The target was a BolA family transcriptional regulator from Haloferacales.

Target sequence: MDVSEIESLIEDGIEDAEATVSRPRSYDKNYEDSHFAAVVVSPAFDGKSLVQQHQLVYDSLGEKMTNEVHALEIKTYTPEEYAELEE

Starting nanobody: QVQLVESGGGLVQAGGSLRLSCGASGTIGDLFFMGWYRQASGKQRELVASIFRRGRTNYADSVKGRFTISRDNAKNTVYLQMNSLKPEDTAVYYCKAIFIEGFPERPYWGQGTQVTVSS

Computed backbone of the complex, before any changes:
């Protein structure tokens, strides 16, 4: 599954979302190609716990979360939080 | 290595306009996020305007209606059009960028460009 496909699913499933997806260890030939990392920015996260925010991301992937995406590292932000990110 | 270079700063009279540019050089992907920040002498750096890959923009209340952020993906460049400038807008302006090809996300900062608005 391509990173751009995962980005599109997240952005389609979460209101006004901006997502970037990567393979965090793609330089390691022994690393599975189905392990991904996502940064997701959306106003829909405002007022939600981290668990609730991550659940929105998982829900946007649906069945692909178990069939094609074996591991997903997630960071979620509101747009305001993301703009204040220093590192 | 990625370098961000701000340009377009300078001295301008109140009511005037400036256009800042932030260009990226080096081996980079497309922009995910770009923000313009400013720091006046003795103050904390503050967000002025930001733009995301899909075009979402945000502005500080103090600049809404006067400043416009935009981008040229072909040149990997982001602009800040500053109209109706006030002495309060005097600061060093910095760009911060985050590119699609990063996790964990790594912000890059420019060196800053001075904007001075005289009354």
């Amino acid at each position: 599954m391509d990173v751009s496909e995962i980005e599109s699913l997240i952005e389609d499933g979460i209101e006004d979302a901006e997502a970037t997806v990567s393979r965090p260890r793609s330089y390691d030939k022994n690393y599975e190609d189905s392990h991904f990392a996502a940064v997701v920015v959306s106003p829909a996260f405002d007022g939600k716990s981290l668990v609730q925010q991550h659940q929105l991301v998982y829900d946007s992937l649906g069945e692909k979360m178990t069939n094609e995406v074996h591991a997903l590292e997630i960071k979620t932000y509101t747009p305001e939080e993301y703009a204040e990110l220093e590192e | 290595q990625v370098q961000l270079v701000e340009s377009g700063g300078g001295l301008v009279q109140a009511g005037g306009s400036l256009r800042l540019s932030c260009g990226a050089s080096g081996t980079i992907g497309d922009l995910f996020f770009m923000g313009w920040y400013r720091q006046a002498s003795g103050k904390q750096r503050e967000l002025v305007a930001s733009i995301f890959r899909r075009g979402r923009t945000n502005y500080a209340d103090s600049v809404k209606g006067r400043f416009t952020i935009s981008r040229d993906n072909a040149k990997n460049t982001v602009y800040l059009q500053m109209n109706s400038l006030k002495p309060e807008d005097t600061a060093v302006y910095y760009c911060k960028a985050i590119f699609i090809e990063g996790f964990p996300e790594r912000p890059y900062w420019g060196q800053g460009t001075q904007v001075t608005v005289s009354s």

Every structure and binding outcome here was computed, not measured.

The first trial changed the binder's arginine 56 to asparagine and glutamate 101 to aspartate (numbering each chain sequentially). Arg56, in CDR2, had formed a salt bridge with target Asp16 and rested against Pro43 and Pro79, while Glu101, in CDR3, had no lasting contact. The pair left the binder with tighter predicted binding and became the template, the design on which further substitutions were made. Asn56 hydrogen-bonded to the target's Glu18 and Asp16 backbone, and Asp101 stayed unengaged. A short amide may have suited this acidic edge, though neither substitution was tested alone.

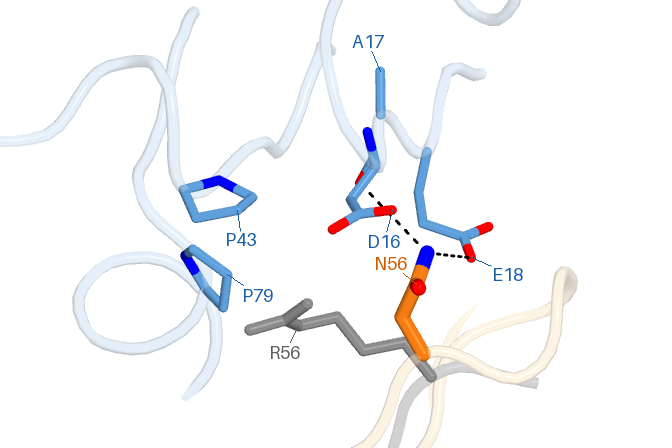
Arginine 56 to asparagine, with the old side chain gray, the new one orange, and target Asp16, Glu18, Pro43 and Pro79 blue. Each close-up shows one of several predicted models, with close polar atoms joined by dashes; some don't hold up in repeat predictions, and the text doesn't count them.

Trial 2 changed phenylalanine 52 to methionine, asparagine 58 to threonine and glutamate 105 to methionine. In CDR2, Phe52 had covered target Glu18, Val41, Pro79 and Tyr82, and Asn58 had grazed Pro79 and Glu80. In CDR3, Glu105 had touched target Val39. For predicted binding, the combination was severely detrimental. No reliable pose emerged, but losing the ring from a largely hydrophobic patch was a plausible cause.

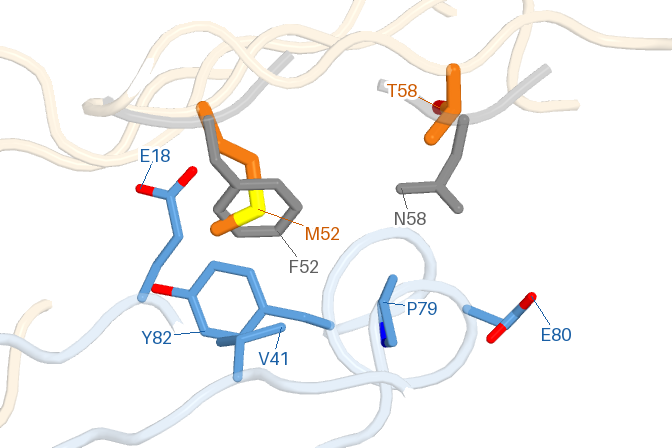
Phenylalanine 52 to methionine and asparagine 58 to threonine, near target Val41, Pro79, Glu80 and Tyr82.

Trial 3 changed phenylalanine 32 to methionine, isoleucine 98 to arginine and proline 107 to threonine. Phe32, in CDR1, had lain across target Glu18, Ala19, Thr20, Val41 and Tyr82. In CDR3, Ile98 had touched target Tyr82, and Pro107 target Glu87. With these substitutions, modelled affinity decreased. Met32 kept the ring's partners and added Val39, Arg98 hydrogen-bonded to target Tyr82 and the Glu87 backbone, and Thr107 met target Glu86. However, binder Arg53 lost its salt bridge to Glu7 and framework Leu47 left target Ala83, which may have outweighed the gains.

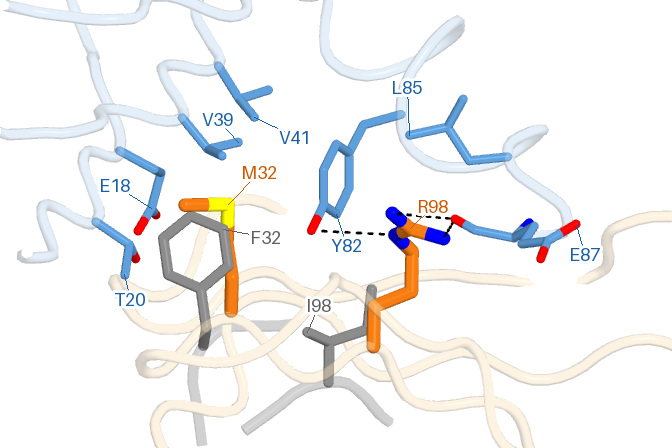
Phenylalanine 32 to methionine and isoleucine 98 to arginine, near target Val39, Val41, Tyr82 and Glu87.

Trial 4 combined phenylalanine 32 to leucine, arginine 53 to phenylalanine and proline 107 to alanine. Arg53, in CDR2, had paired with target Glu7 and Glu11 and hydrogen-bonded to the Ala19 backbone. The binder was predicted to hold the target far less tightly, and could not be placed with confidence. Phenylalanine cannot replace those polar bonds, which probably contributed.

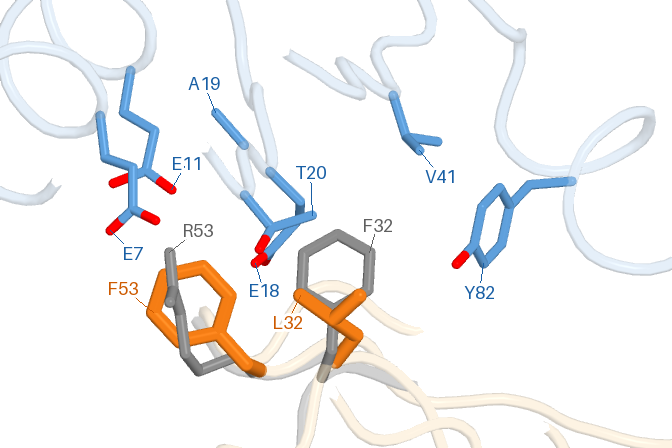
Phenylalanine 32 to leucine and arginine 53 to phenylalanine, laid onto the template's pose near target Glu7, Glu11 and Val41.

Trial 5 changed arginine 53 to lysine, asparagine 58 to glutamine and lysine 96 to tyrosine. Lys96, at the base of CDR3, had hydrogen-bonded to the backbone of target Ala83 and Leu85. The effect on computed binding was strongly detrimental, with no dependable pose. An ammonium group suits the exposed carbonyls at a helix end, so tyrosine may have fitted poorly, though Lys53 could share the blame.

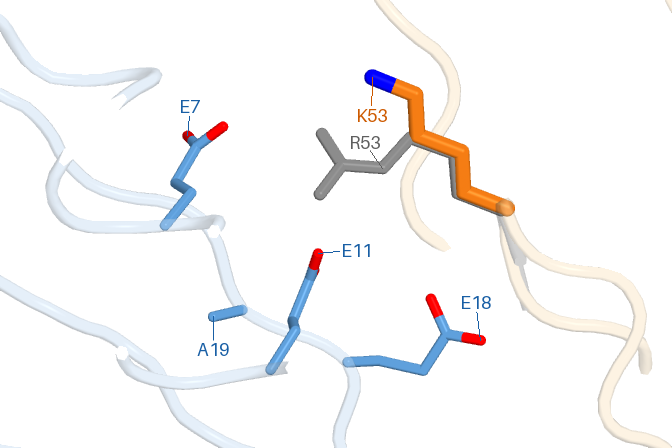
Arginine 53 to lysine, laid onto the template's pose near target Glu7, Glu11 and Ala19.

Trial 6 changed phenylalanine 52 to leucine, over the target's Val41 patch, and proline 107 to isoleucine, beside its Glu87. Predicted affinity fell. Ile107 spread along target Leu85, Glu86 and Glu87, but Leu52 no longer reached target Pro79 or Tyr82, and binder Arg53 lost its bridge to Glu11. Leucine was probably too small to span the patch.

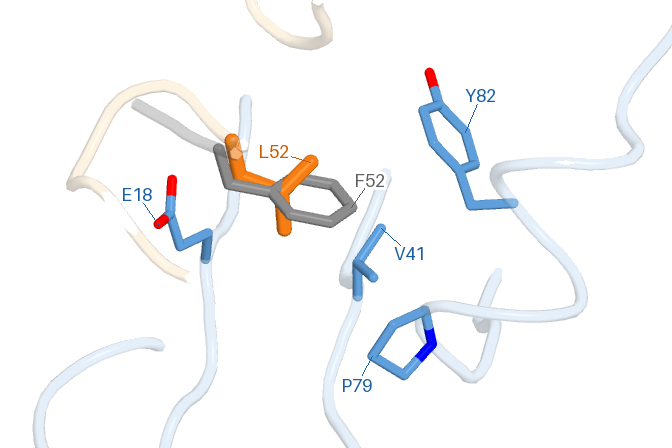
Phenylalanine 52 to leucine, near target Glu18, Val41, Pro79 and Tyr82.

Trial 7 changed phenylalanine 32 to methionine, glycine 55 to alanine and isoleucine 98 to threonine. Phe32 and Ile98 had both touched target Tyr82, while Gly55, in CDR2, had brushed target Glu18. These left the binder with much weaker predicted binding. Thr98 hydrogen-bonded to Tyr82 and Ala55 added nothing, but Met32 now held only Glu18, and binder Arg53 lost its bridge to Glu7. Given its broader reach in trial 3, flexible methionine seemed an unreliable stand-in for the ring.

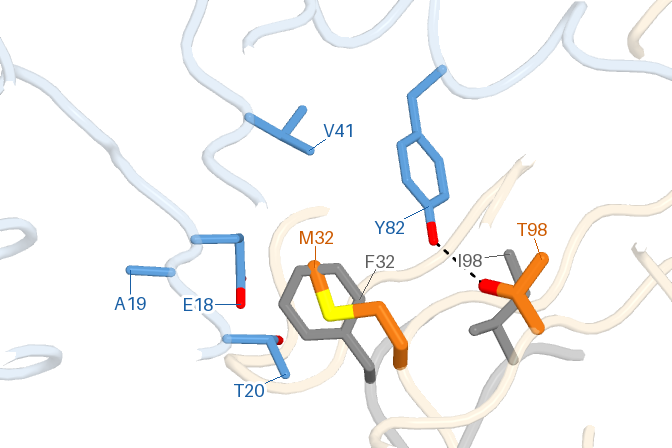
Phenylalanine 32 to methionine and isoleucine 98 to threonine, near target Glu18, Val41 and Tyr82.

Trial 8 paired phenylalanine 52 to leucine with glutamate 105 to asparagine, replacing side chains that had touched target Val41 and Val39, respectively. For modelled binding, this was highly detrimental. Asn105 hydrogen-bonded to target Tyr82, while Leu52 again missed both that residue and Pro79. The lost ring was the likely liability, though the contacts did not explain the steeper drop than in trial 6.

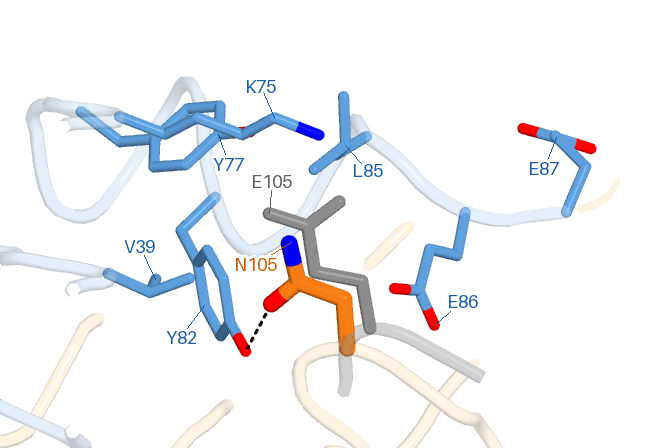
Glutamate 105 to asparagine, near target Val39, Lys75, Tyr77 and Tyr82.

Trial 9 changed phenylalanine 33 to serine and lysine 96 to arginine. Phe33, in CDR1, had leaned on target Tyr82 and Ala83, at the helix end held by binder Lys96. Expected affinity dropped sharply, and the pose was uncertain. Serine may have left a gap, or the bulkier arginine may not have fitted despite keeping the charge.

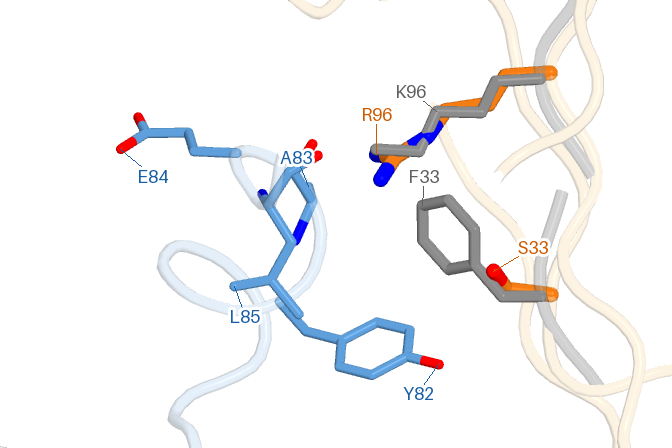
Lysine 96 to arginine and phenylalanine 33 to serine, laid onto the template's pose near target Tyr82, Ala83 and Leu85.

Trial 10 changed phenylalanine 52 to tryptophan and arginine 53 to isoleucine, neighbours that had engaged the target's hydrophobic patch and its Glu7 and Glu11. The binder was predicted to bind much less tightly. It adopted a different pose, with Trp52 on target Tyr82, Leu85 and Glu86, and Ile53 on target Thr20. Extra bulk, lost salt bridges or both probably displaced CDR2.

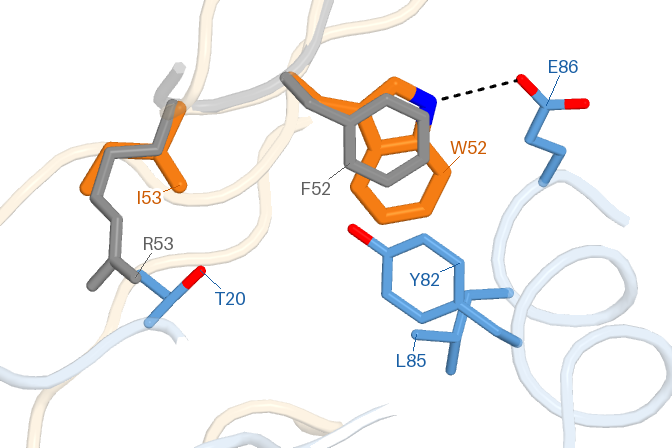
Phenylalanine 52 to tryptophan and arginine 53 to isoleucine near target Thr20, Tyr82 and Glu86, with the old binder laid onto the new pose.

Trial 11 changed lysine 96 to glutamate, isoleucine 98 to leucine and proline 107 to tyrosine. All three old residues had contacted the target's C-terminal stretch. For predicted binding, the set was very detrimental, and no convincing pose was found. Glutamate cannot donate lysine's hydrogen bonds, and the acidic tail would likely repel it.

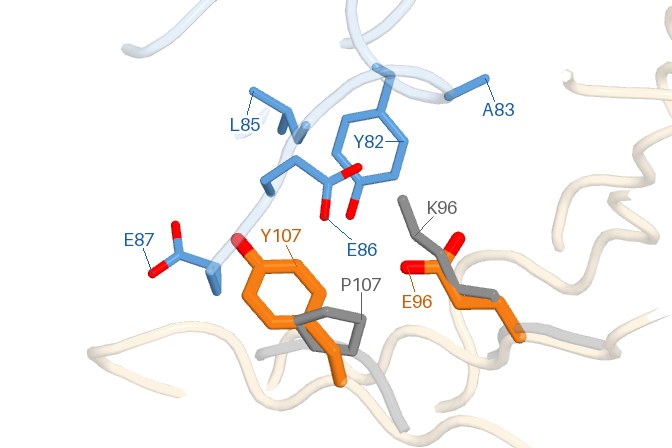
Proline 107 to tyrosine and lysine 96 to glutamate, laid onto the template's pose near target Ala83, Leu85 and Glu87.

Trial 12 changed asparagine 56 to aspartate and asparagine 58 to phenylalanine. The former had bonded to target Asp16 and Glu18, and the latter had skimmed Pro79 and Glu80. Computed affinity decreased. Phe58 settled against Pro79, but Asp56 lost the hydrogen bonds and sat near both Asp16 and Glu18, suggesting charge repulsion.

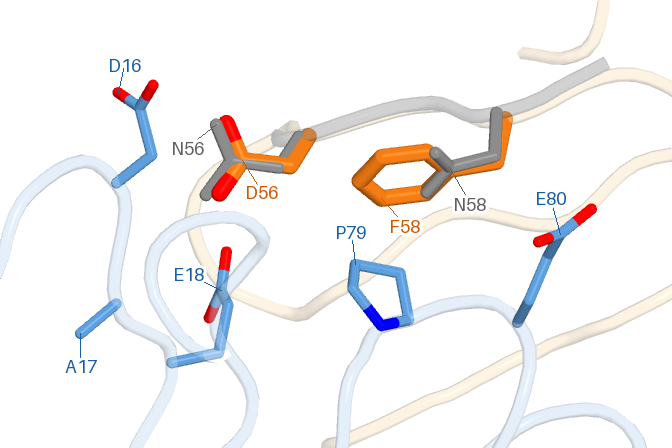
Asparagine 56 to aspartate and asparagine 58 to phenylalanine, near target Asp16, Glu18 and Pro79.

Trial 13 combined asparagine 56 to aspartate with proline 107 to lysine, both at sites touching acidic target residues. This left predicted binding far weaker. Asp56 again sat near target Glu18, Lys107 only grazed the tail, and binder Lys96 lost its bond to Ala83. Repulsion and a looser hold on the helix end may have added up.

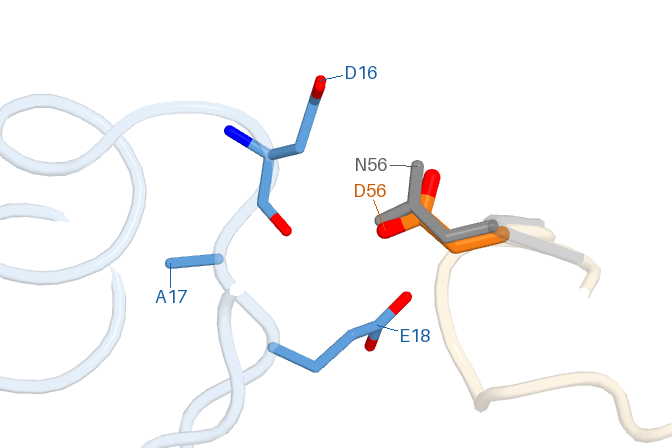
Asparagine 56 to aspartate, near target Asp16, Ala17 and Glu18.

Trial 14 changed phenylalanine 32 to tyrosine, between the target's strands and Tyr82, and proline 107 to tryptophan, against its Glu87. The pair was strongly detrimental to modelled binding and gave no trustworthy pose. A buried hydroxyl or an oversized ring by the tail could have been responsible.

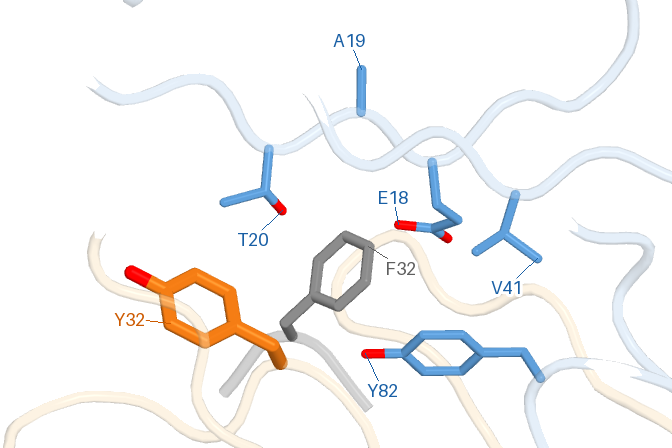
Phenylalanine 32 to tyrosine, near target Glu18, Thr20, Val41 and Tyr82.

Trial 15 changed phenylalanine 103 to leucine, proline 104 to threonine and glutamate 105 to asparagine, all in CDR3. In the template, only Glu105 of these had made steady contact, with target Val39. Predicted affinity increased, and this became the template. Leu103 lay against target Ala37, Ala38, Glu73 and Lys75, with its backbone bonded to Lys75. Asn105 hydrogen-bonded to target Tyr77 and Tyr82 and touched Leu85, while Thr104 stayed free. Binder Ile100 also settled onto target Thr20 and Val39, so the loop probably fitted the sheet better as a whole. Unlike in trial 8, Asn105 came with Phe52 intact.

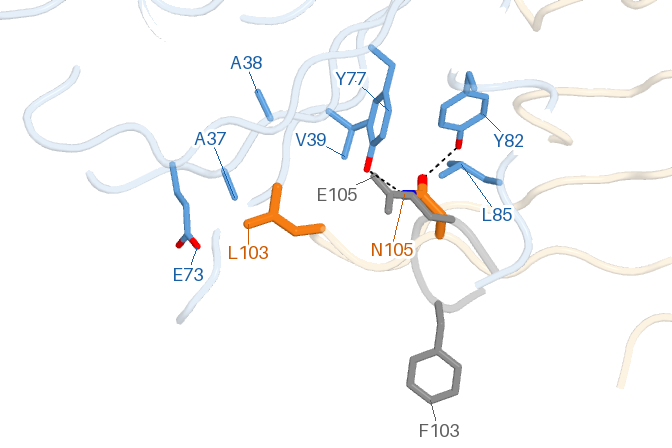
Phenylalanine 103 to leucine and glutamate 105 to asparagine near target Ala37, Glu73, Tyr77 and Tyr82, with the old binder laid onto the new pose.

Trial 16 changed asparagine 58 to leucine, isoleucine 100 to valine and proline 107 to valine. Asn58 had brushed target Pro79, Ile100 had covered target Thr20 and Val39, and Pro107 had met target Glu86 and Glu87. The binder was predicted to bind more tightly, and all three were kept. Leu58 rested on target Glu80, Val100 retained both partners, and Val107 added target Leu85, as did binder Ile98. Modest extra packing at the rim was the likely reason.

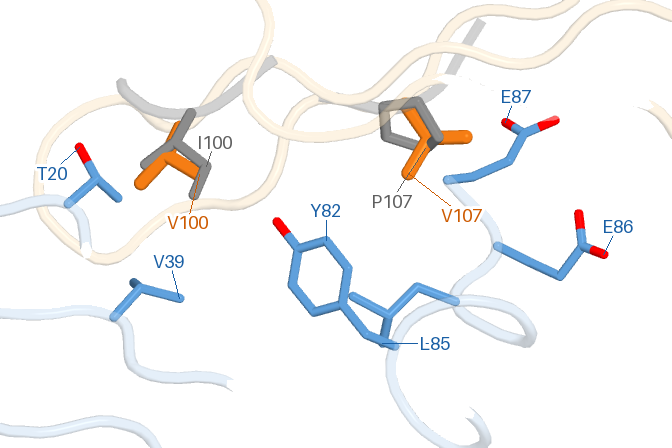
Proline 107 to valine and isoleucine 100 to valine, near target Thr20, Val39, Leu85 and Glu87.

That design, carrying the substitutions from trials 1, 15 and 16, was the best overall. It had a confidently modelled interface and was predicted to bind far better than the starting nanobody.

Final sequence: QVQLVESGGGLVQAGGSLRLSCGASGTIGDLFFMGWYRQASGKQRELVASIFRRGNTLYADSVKGRFTISRDNAKNTVYLQMNSLKPEDTAVYYCKAIFVDGLTNRVYWGQGTQVTVSS

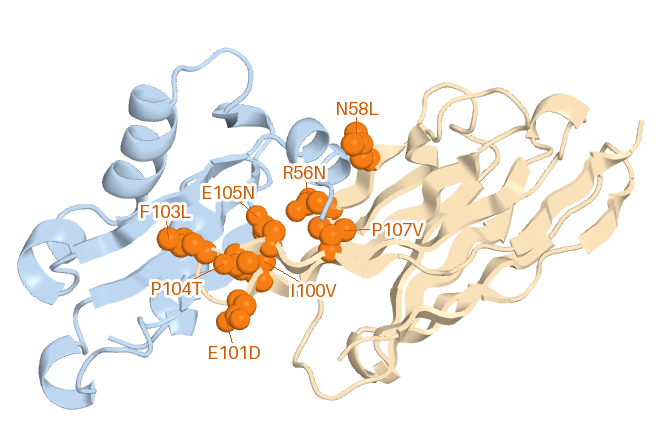
The whole final complex, with the target pale blue, the binder pale orange and side chains that differ from the start as orange spheres.

The predictions favored phenylalanines at binder positions 32, 33 and 52, with Ile98, around the target's Val41, Tyr82 and Ala83. They also favored Arg53 facing the target's acidic helix and Lys96 bonding to the backbone at its C-terminal helix end. Binder Arg54 and Tyr37 supported those two sites but were never varied. Neutral amides suited position 56, beside target Glu18, and position 105, beside target Tyr77 and Tyr82. Modest aliphatic side chains suited the rim, with leucine at 58 and 103 and valine at 100 and 107.

Since substitutions always came in groups, single-position lessons remained inferences. The predictions nevertheless argued against replacing the central phenylalanines, even with other aromatics, exchanging Arg53 or Lys96, even for the same charge, and putting an acid at 56 or a large ring at 107.